The starting design is an antibody Fv modelled against the biotin carboxyl carrier protein of acetyl-CoA carboxylase from the PVC group of bacteria. Every structure and effect here is computed, not measured, and comes from comparing predicted interfaces.

Target sequence: MVGTFYKSPSPDADAYVKVGDSVDEGTVICIIEAMKVMNQIKADKSGVIQRILVDDATPVEFGQGLFVIA

Starting design: VH: QVQLQESGPGLVKPSETLSLTCTVSGYPYDYKLIWGWIRQPPGKGLEWIGSIYGPTMTSYNPSLKTRVTISVDTSKNQFSLKLSSVTAADTAVYYCARSDKPSSSSSKKRRLDFAIWGQGTMVTVSS VL: QSALTQPPSASGSPGQSVTISCTGTSSDIGNNDYVSWYQQHPGKAPKLMIYEVSKRPSGVPDRFSGSKSGNTASLTVSGLQAEDEADYYCSSYVSDLTFVFGGGTKLTVL

Predicted starting complex, target first:
Amino acid sequence: MVGTFYKSPSPDADAYVKVGDSVDEGTVICIIEAMKVMNQIKADKSGVIQRILVDDATPVEFGQGLFVIA
Amino acid sequence: QVQLQESGPGLVKPSETLSLTCTVSGYPYDYKLIWGWIRQPPGKGLEWIGSIYGPTMTSYNPSLKTRVTISVDTSKNQFSLKLSSVTAADTAVYYCARSDKPSSSSSKKRRLDFAIWGQGTMVTVSS
Amino acid sequence: QSALTQPPSASGSPGQSVTISCTGTSSDIGNNDYVSWYQQHPGKAPKLMIYEVSKRPSGVPDRFSGSKSGNTASLTVSGLQAEDEADYYCSSYVSDLTFVFGGGTKLTVL
């Protein structure tokens, strides 16, 4: 997916997740904007956010890793 | 020092699209700041038109939302306003503006104000 | 929408203090830390005087102060000088990149 990574739904809102948070499958973890659509991205497994690999408001590409969940 | 300069046609015919560009100089376009367009009809108050964060996250004044588009061209250090289907009510001075950076690197409090403004450009809608 | 209400005018003599009010809802003002004030001289762009209710940007004299109580924000200009004669606008950041402005107050120095 080619788009833009956003950590929160707006600059004044808290990020959906931070390093150390526990998540479950289906937990919203970020937004990827692509083709003018703001897509909520959900965790595909349960675990703890170990790393966030991208910076807010930056471009991302198809297959690019966004989070490390363990 | 960052400077903002509005440019575009000063006269636009009714029903056409108003198109303005804000050129950023002295510092690169910073996606992590909030950028906005504000207008002021002659003798009237300030009206927020819209804001952009990052390259694509926008919000628009509900009264204008169906007619307004804000976009960014980082290769030219510019962001733009398009307002379609204009009428005489759209005659105003148009300002671009930007927020400032937080005061410290560990600060979690984002600036949510317009600290830096362009000089403004008058746009008249007339046949 | 959520227009912020300001008195259309205010006045004071040199050396005195004047306070300009800005009234909104709880979401616009009362429960909102992102209230700002702008000064505008004729023919000029607005200038940020106060942000986050009471903070002054660098270069703004300390005779400009901001506060709020309930759903009303206030800008106080003490030690009034001729150069303070201008229009003053309050503004708030509501949410989701959305801003509102007050109608403005013309401050006259007598």

Numbering runs sequentially along each chain. H: and L: mark the binder's heavy and light chains, and unprefixed residues belong to the target.

CDR-H2 lies against the target's strand residues T4, Y6, E33, M38 and A57. Residues from both chains gather around the loop from P9 to D12, while H:K32 forms a salt bridge with D55. Each variant is compared with the parent sequence, the best design up to that point.

## Variant 1

Problem: Tighter or looser predicted binding after D to K at position L:96?

Solution: Tighter. In CDR-L3, the aspartate hydrogen-bonds to S10 but sits near the negative charge of D12. Lysine gives up the S10 bond and keeps a backbone hydrogen bond to D12. No salt bridge appears, so the gain probably comes from relieving repulsion. This becomes the parent sequence.

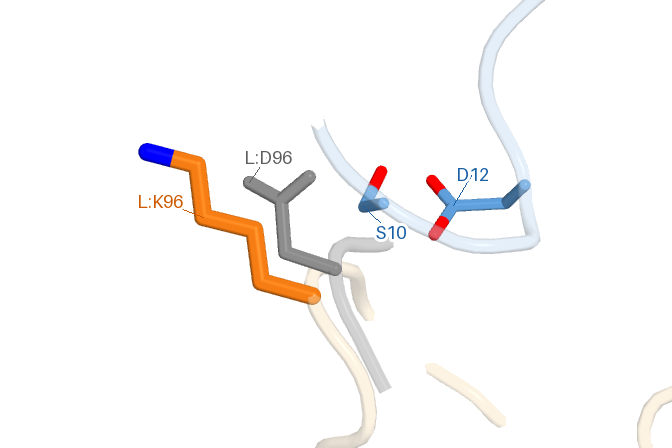
D to K at L:96 beside S10 and D12, with the old side chain gray, the new one orange and target residues blue. Throughout, dashed lines are the polar contacts of just the one model drawn; some don't hold up in repeat predictions, and the text doesn't count them.

## Variant 2

Problem: Do R to K at position H:110, L to F at H:112 and T to I at L:98 hurt binding?

Solution: No, they are predicted to help greatly. In CDR-H3, H:K110 still rests on P11, losing arginine's hydrogen bond to that backbone but also its unfavorable closeness to the positive K7. H:F112 packs against P11 and D12, where leucine only grazed D12. L:98 has no steady contact either way, and L:K96 now leans on S10. Less repulsion and fuller packing are plausible causes, though no swap can take individual credit. All three carry forward.

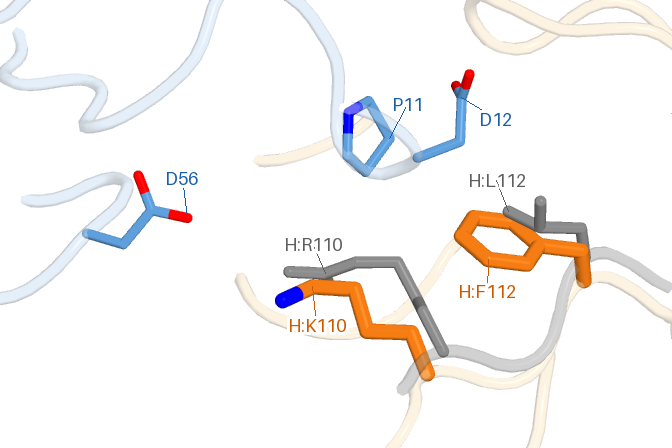
R to K at H:110 and L to F at H:112, with P11, D12 and D56.

## Variant 3

Problem: Can you tell whether Y to N at position H:31, P to T at H:55 and F to I at H:112 improve or worsen binding?

Solution: They worsen predicted binding sharply. In the parent sequence, H:Y31 brushes A57, H:P55 sits on T4 and A57, and H:F112 covers P11 and D12. The variant cannot be placed reliably, so its contacts are unknown. Losing proline's rigidity or phenylalanine's broad face could matter. The swaps are dropped.

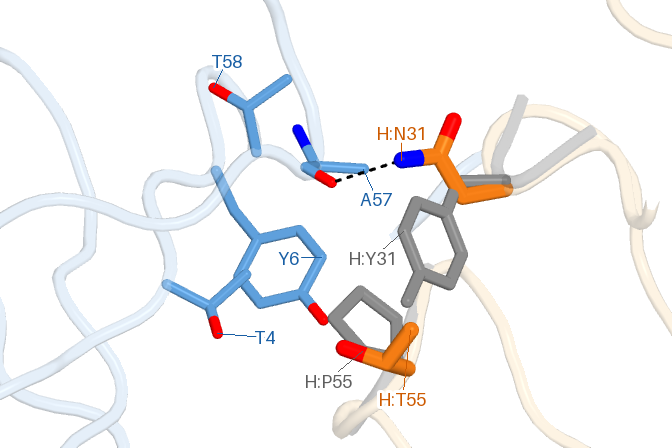
P to T at H:55 and Y to N at H:31, near T4, Y6 and A57.

## Variant 4

Problem: Tell me whether Y to L at position H:31 and S to T at H:99 affect binding.

Solution: They seem to: predicted binding improves. Leucine in CDR-H1 only skims A57, as tyrosine did, and neither residue at H:99 in CDR-H3 holds a steady target contact. The contacts do not explain the gain. Both swaps join the parent sequence.

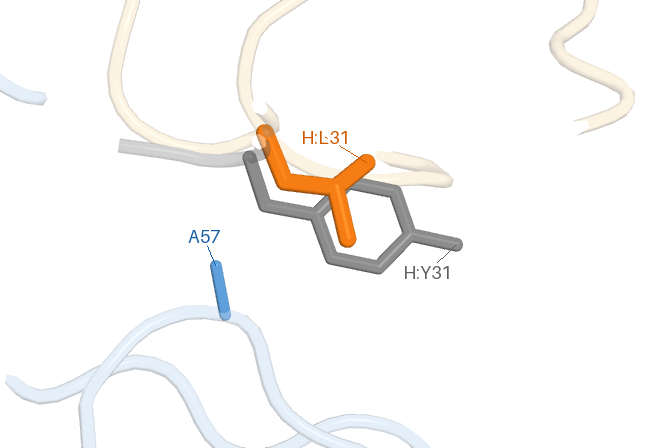
Y to L at H:31, beside A57.

## Variant 5

Problem: Is the expected effect of Y to T at position H:53 on affinity enhancing, neutral or detrimental?

Solution: Strongly detrimental. This CDR-H2 tyrosine packs against Y6 and P11 and hydrogen-bonds to D56. With threonine, no dependable binding arrangement emerges. Threonine also has a hydroxyl, but probably lacks the reach and flat surface to link these residues. Tyrosine stays.

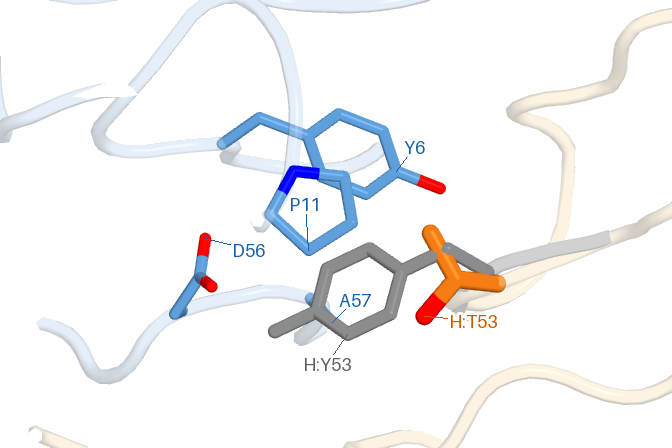
Y to T at H:53, laid onto the parent sequence's pose, with Y6, P11, D56 and A57.

## Variant 6

Problem: Would Y to F at position L:93 and S to G at L:95 hurt how the binder sticks?

Solution: No, the prediction shows little effect. Phenylalanine keeps tyrosine's packing on D12 but loses its hydrogen bond, and glycine grazes D12 as serine did. L:K96 also slips off S10. The L:Y93 hydroxyl looks dispensable, at least in this pairing. The parent sequence stands.

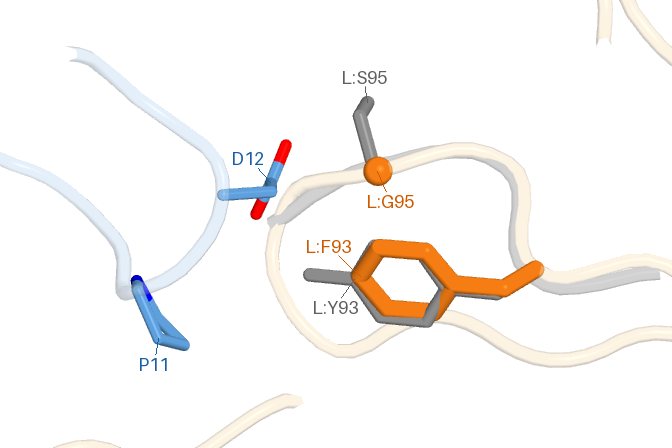
Y to F at L:93 and S to G at L:95, with P11 and D12.

## Variant 7

Problem: Tighter or looser predicted binding after S to N at position L:95?

Solution: Neither, really. Both small polar side chains make only glancing contact with D12, suggesting that this CDR-L3 position contributes little directly. Serine is kept.

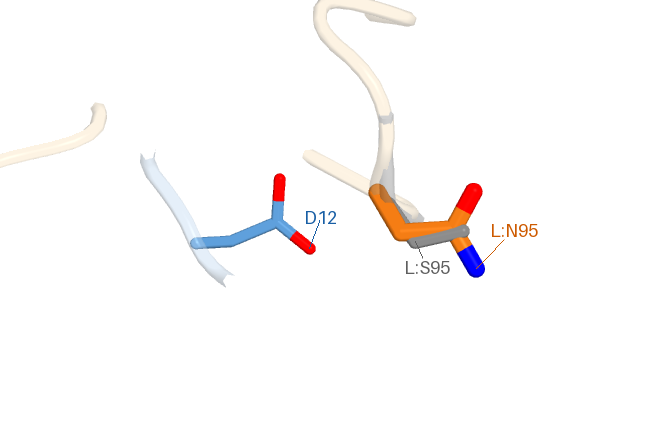
S to N at L:95, next to D12.

## Variant 8

Problem: Do G to K at position H:54 and L to I at L:97 hurt binding?

Solution: Yes, predicted binding suffers badly, and the binder's placement becomes uncertain. H:G54 lies just against Y6 and A57, while L:L97 packs on P11. A long lysine may not fit the glycine's space, or isoleucine's branching may disturb the P11 contact. Neither swap is kept.

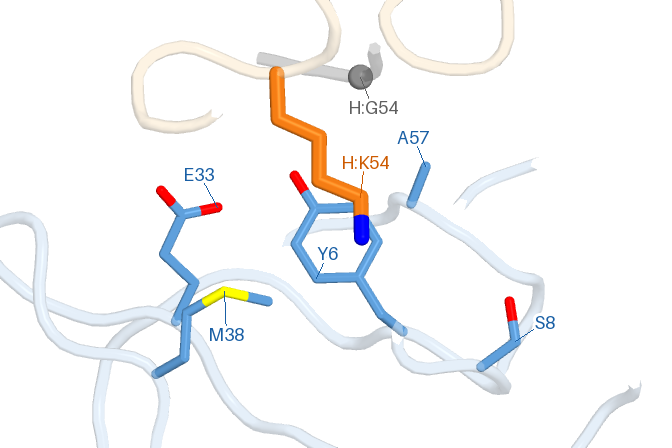
G to K at H:54, with Y6, S8, E33, M38 and A57.

## Variant 9

Problem: Can you tell whether T to Y at position H:56 and M to L at H:57 improve or worsen binding?

Solution: They make predicted binding much worse. Tyrosine still touches E33 but loses threonine's hydrogen bonds to Y6 and E33. Methionine's packing on Y6, P9, S10 and M38 gives way to faint leucine contacts, and its backbone bond to Y6 disappears. H:P55 also leaves A57, and L:K96 leaves S10. CDR-H2 appears to lose its close fit, and both swaps are discarded.

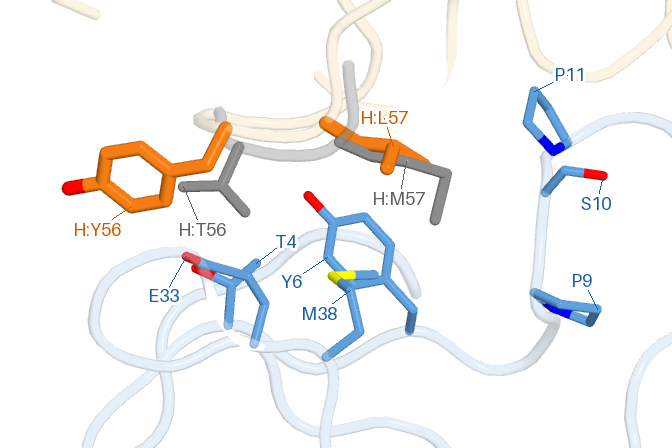
M to L at H:57 and T to Y at H:56, with Y6, P9, S10, E33 and M38.

## Variant 10

Problem: Tell me whether K to Q at position H:32, Y to F at H:53 and K to T at L:96 affect binding.

Solution: They seem to: predicted binding weakens greatly, with no trustworthy pose. Glutamine lacks the charge for the D55 salt bridge, phenylalanine lacks a hydroxyl to offer D56, and threonine replaces the lysine beside S10 and D12. Poorer pairing with these aspartates may be responsible, but the swaps cannot be judged separately. None carries forward.

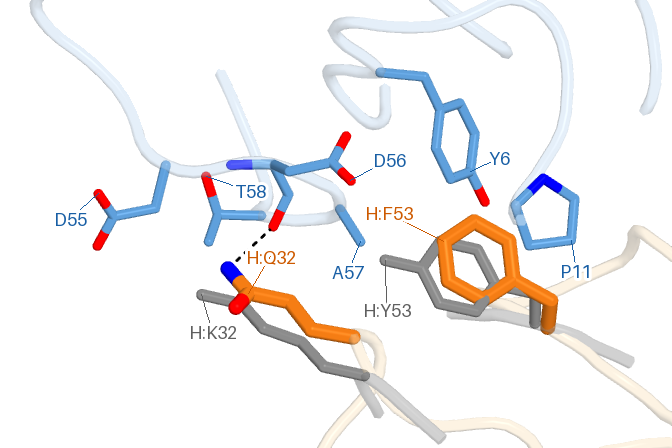
Y to F at H:53 and K to Q at H:32, with Y6, P11, D55 and D56.

## Variant 11

Problem: Is the expected effect of F to P at position H:112 on affinity enhancing, neutral or detrimental?

Solution: Detrimental, by a wide margin. Phenylalanine lies against P11 and D12, whereas proline makes no lasting target contact. Its small ring probably falls short and may also reshape CDR-H3. Phenylalanine remains.

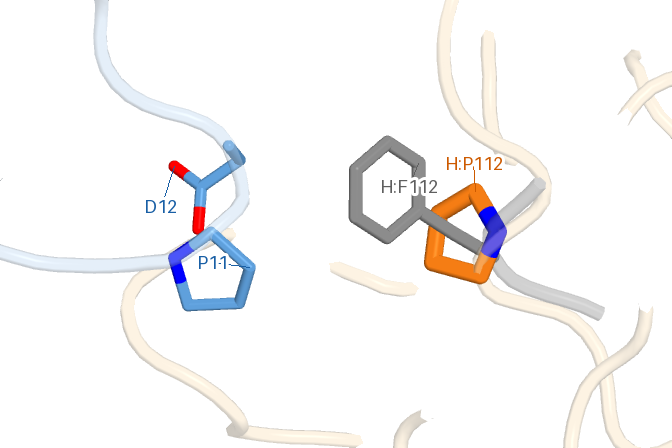
F to P at H:112, with P11 and D12.

## Variant 12

Problem: Would M to W at position H:57 hurt how the binder sticks?

Solution: Yes, it is predicted to hurt a great deal. Tryptophan keeps methionine's contacts and adds P11, but H:I34 loses P11 and L:K96 loses S10. The bulky ring may displace its neighbors where flexible methionine fits among them. The parent sequence is unchanged.

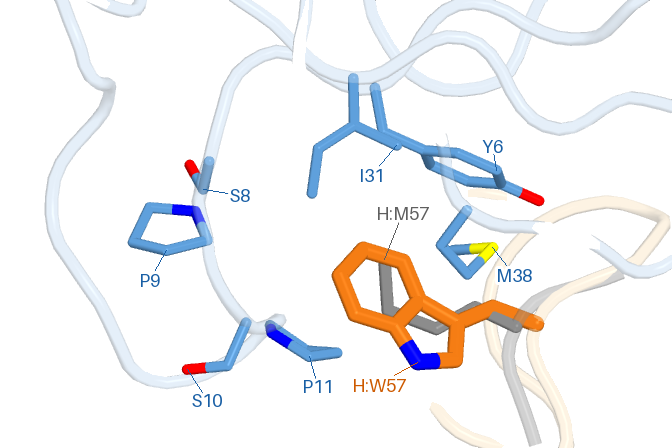
M to W at H:57, with Y6, P9, S10, P11 and M38.

## Variant 13

Problem: Tighter or looser predicted binding after G to V at position H:54 and S to H at L:95?

Solution: Far looser, and no pose is convincing. Both original residues touch the target lightly, H:G54 at Y6 and A57, and L:S95 at D12. Since L:95 tolerates glycine and asparagine, suspicion falls on crowding at H:54, although histidine is not cleared. Both swaps are left behind.

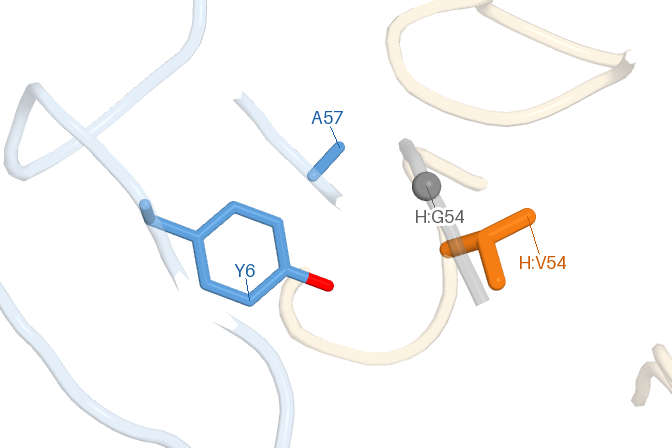
G to V at H:54, beside Y6 and A57.

## Variant 14

Problem: Do K to I at position H:110 and S to T at L:95 hurt binding?

Solution: Yes, severely, according to the prediction. Isoleucine packs on P11 as lysine does, and threonine even gains a hydrogen bond to D12, so the contacts do not account for the loss. Removing a positive charge near an acidic surface is one possibility. Neither swap is adopted.

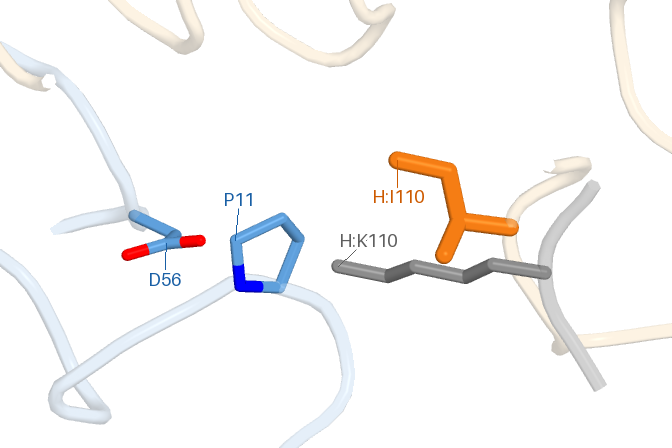
K to I at H:110, with P11 and D56.

## Variant 15

Problem: Can you tell whether L to F at position H:31, I to E at H:34 and P to Y at H:55 improve or worsen binding?

Solution: They worsen predicted binding greatly, leaving the pose unresolved. Glutamate puts a charge where H:I34 meets the nonpolar P11. Large rings replace H:L31, which brushes A57, and H:P55, which rests on T4 and A57. Either misplaced charge or added bulk could be the cause. The parent sequence holds.

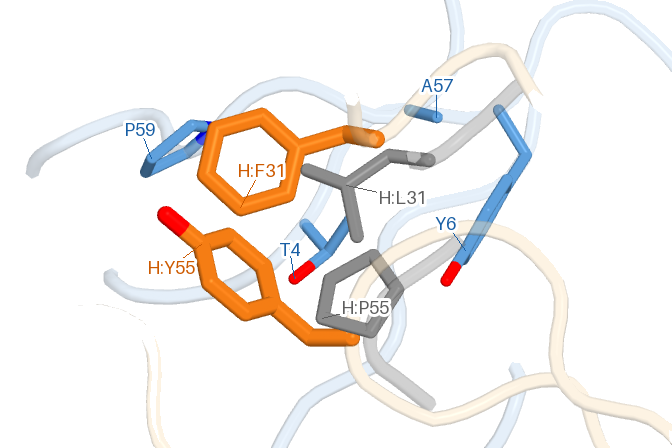
P to Y at H:55 and L to F at H:31, with T4, Y6, A57 and P59.

## What this target wants

The best design is variant 4, which has a confidently modelled interface and is predicted to bind far better than the start. It carries H:L31, H:T99, H:K110, H:F112, L:K96 and L:I98.

Final design: VH: QVQLQESGPGLVKPSETLSLTCTVSGYPYDLKLIWGWIRQPPGKGLEWIGSIYGPTMTSYNPSLKTRVTISVDTSKNQFSLKLSSVTAADTAVYYCARTDKPSSSSSKKKRFDFAIWGQGTMVTVSS VL: QSALTQPPSASGSPGQSVTISCTGTSSDIGNNDYVSWYQQHPGKAPKLMIYEVSKRPSGVPDRFSGSKSGNTASLTVSGLQAEDEADYYCSSYVSKLIFVFGGGTKLTVL

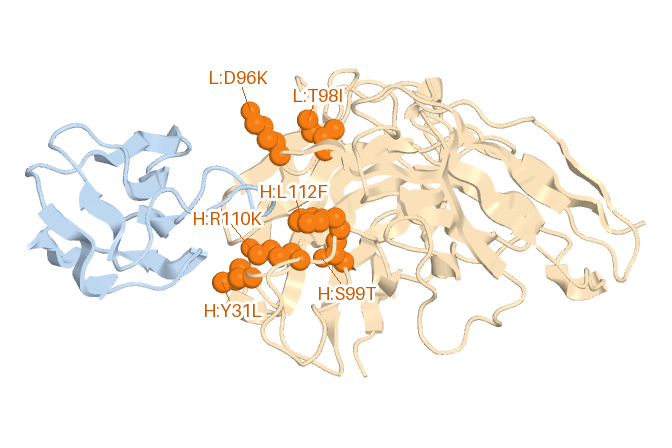
The final complex, with the target pale blue, the binder pale orange and side chains that differ from the start as orange spheres.

The predictions favor nonpolar packing around P11, supplied by H:I34, H:Y53, H:F112, L:L97 and the stem of H:K110. Along the strands they favor a closely fitted CDR-H2: tyrosine at H:53 to span Y6 and D56, compact proline at H:55, small hydrogen-bonding threonine at H:56 and flexible methionine at H:57. Glycine looks safest at H:54. Single swaps support H:Y53, H:M57 and H:F112, while the other choices here rest on combined swaps or contacts alone.

Near the target's aspartates, the predictions favor lysine at H:32 facing D55 and lysine over aspartate at L:96 beside D12. They allow some freedom in the L:93 hydroxyl and among small residues at L:95. They disfavor negative charge next to D12, shrinking the aromatic residues at H:53 and H:112, and adding bulk to CDR-H2, even when it brings an extra contact.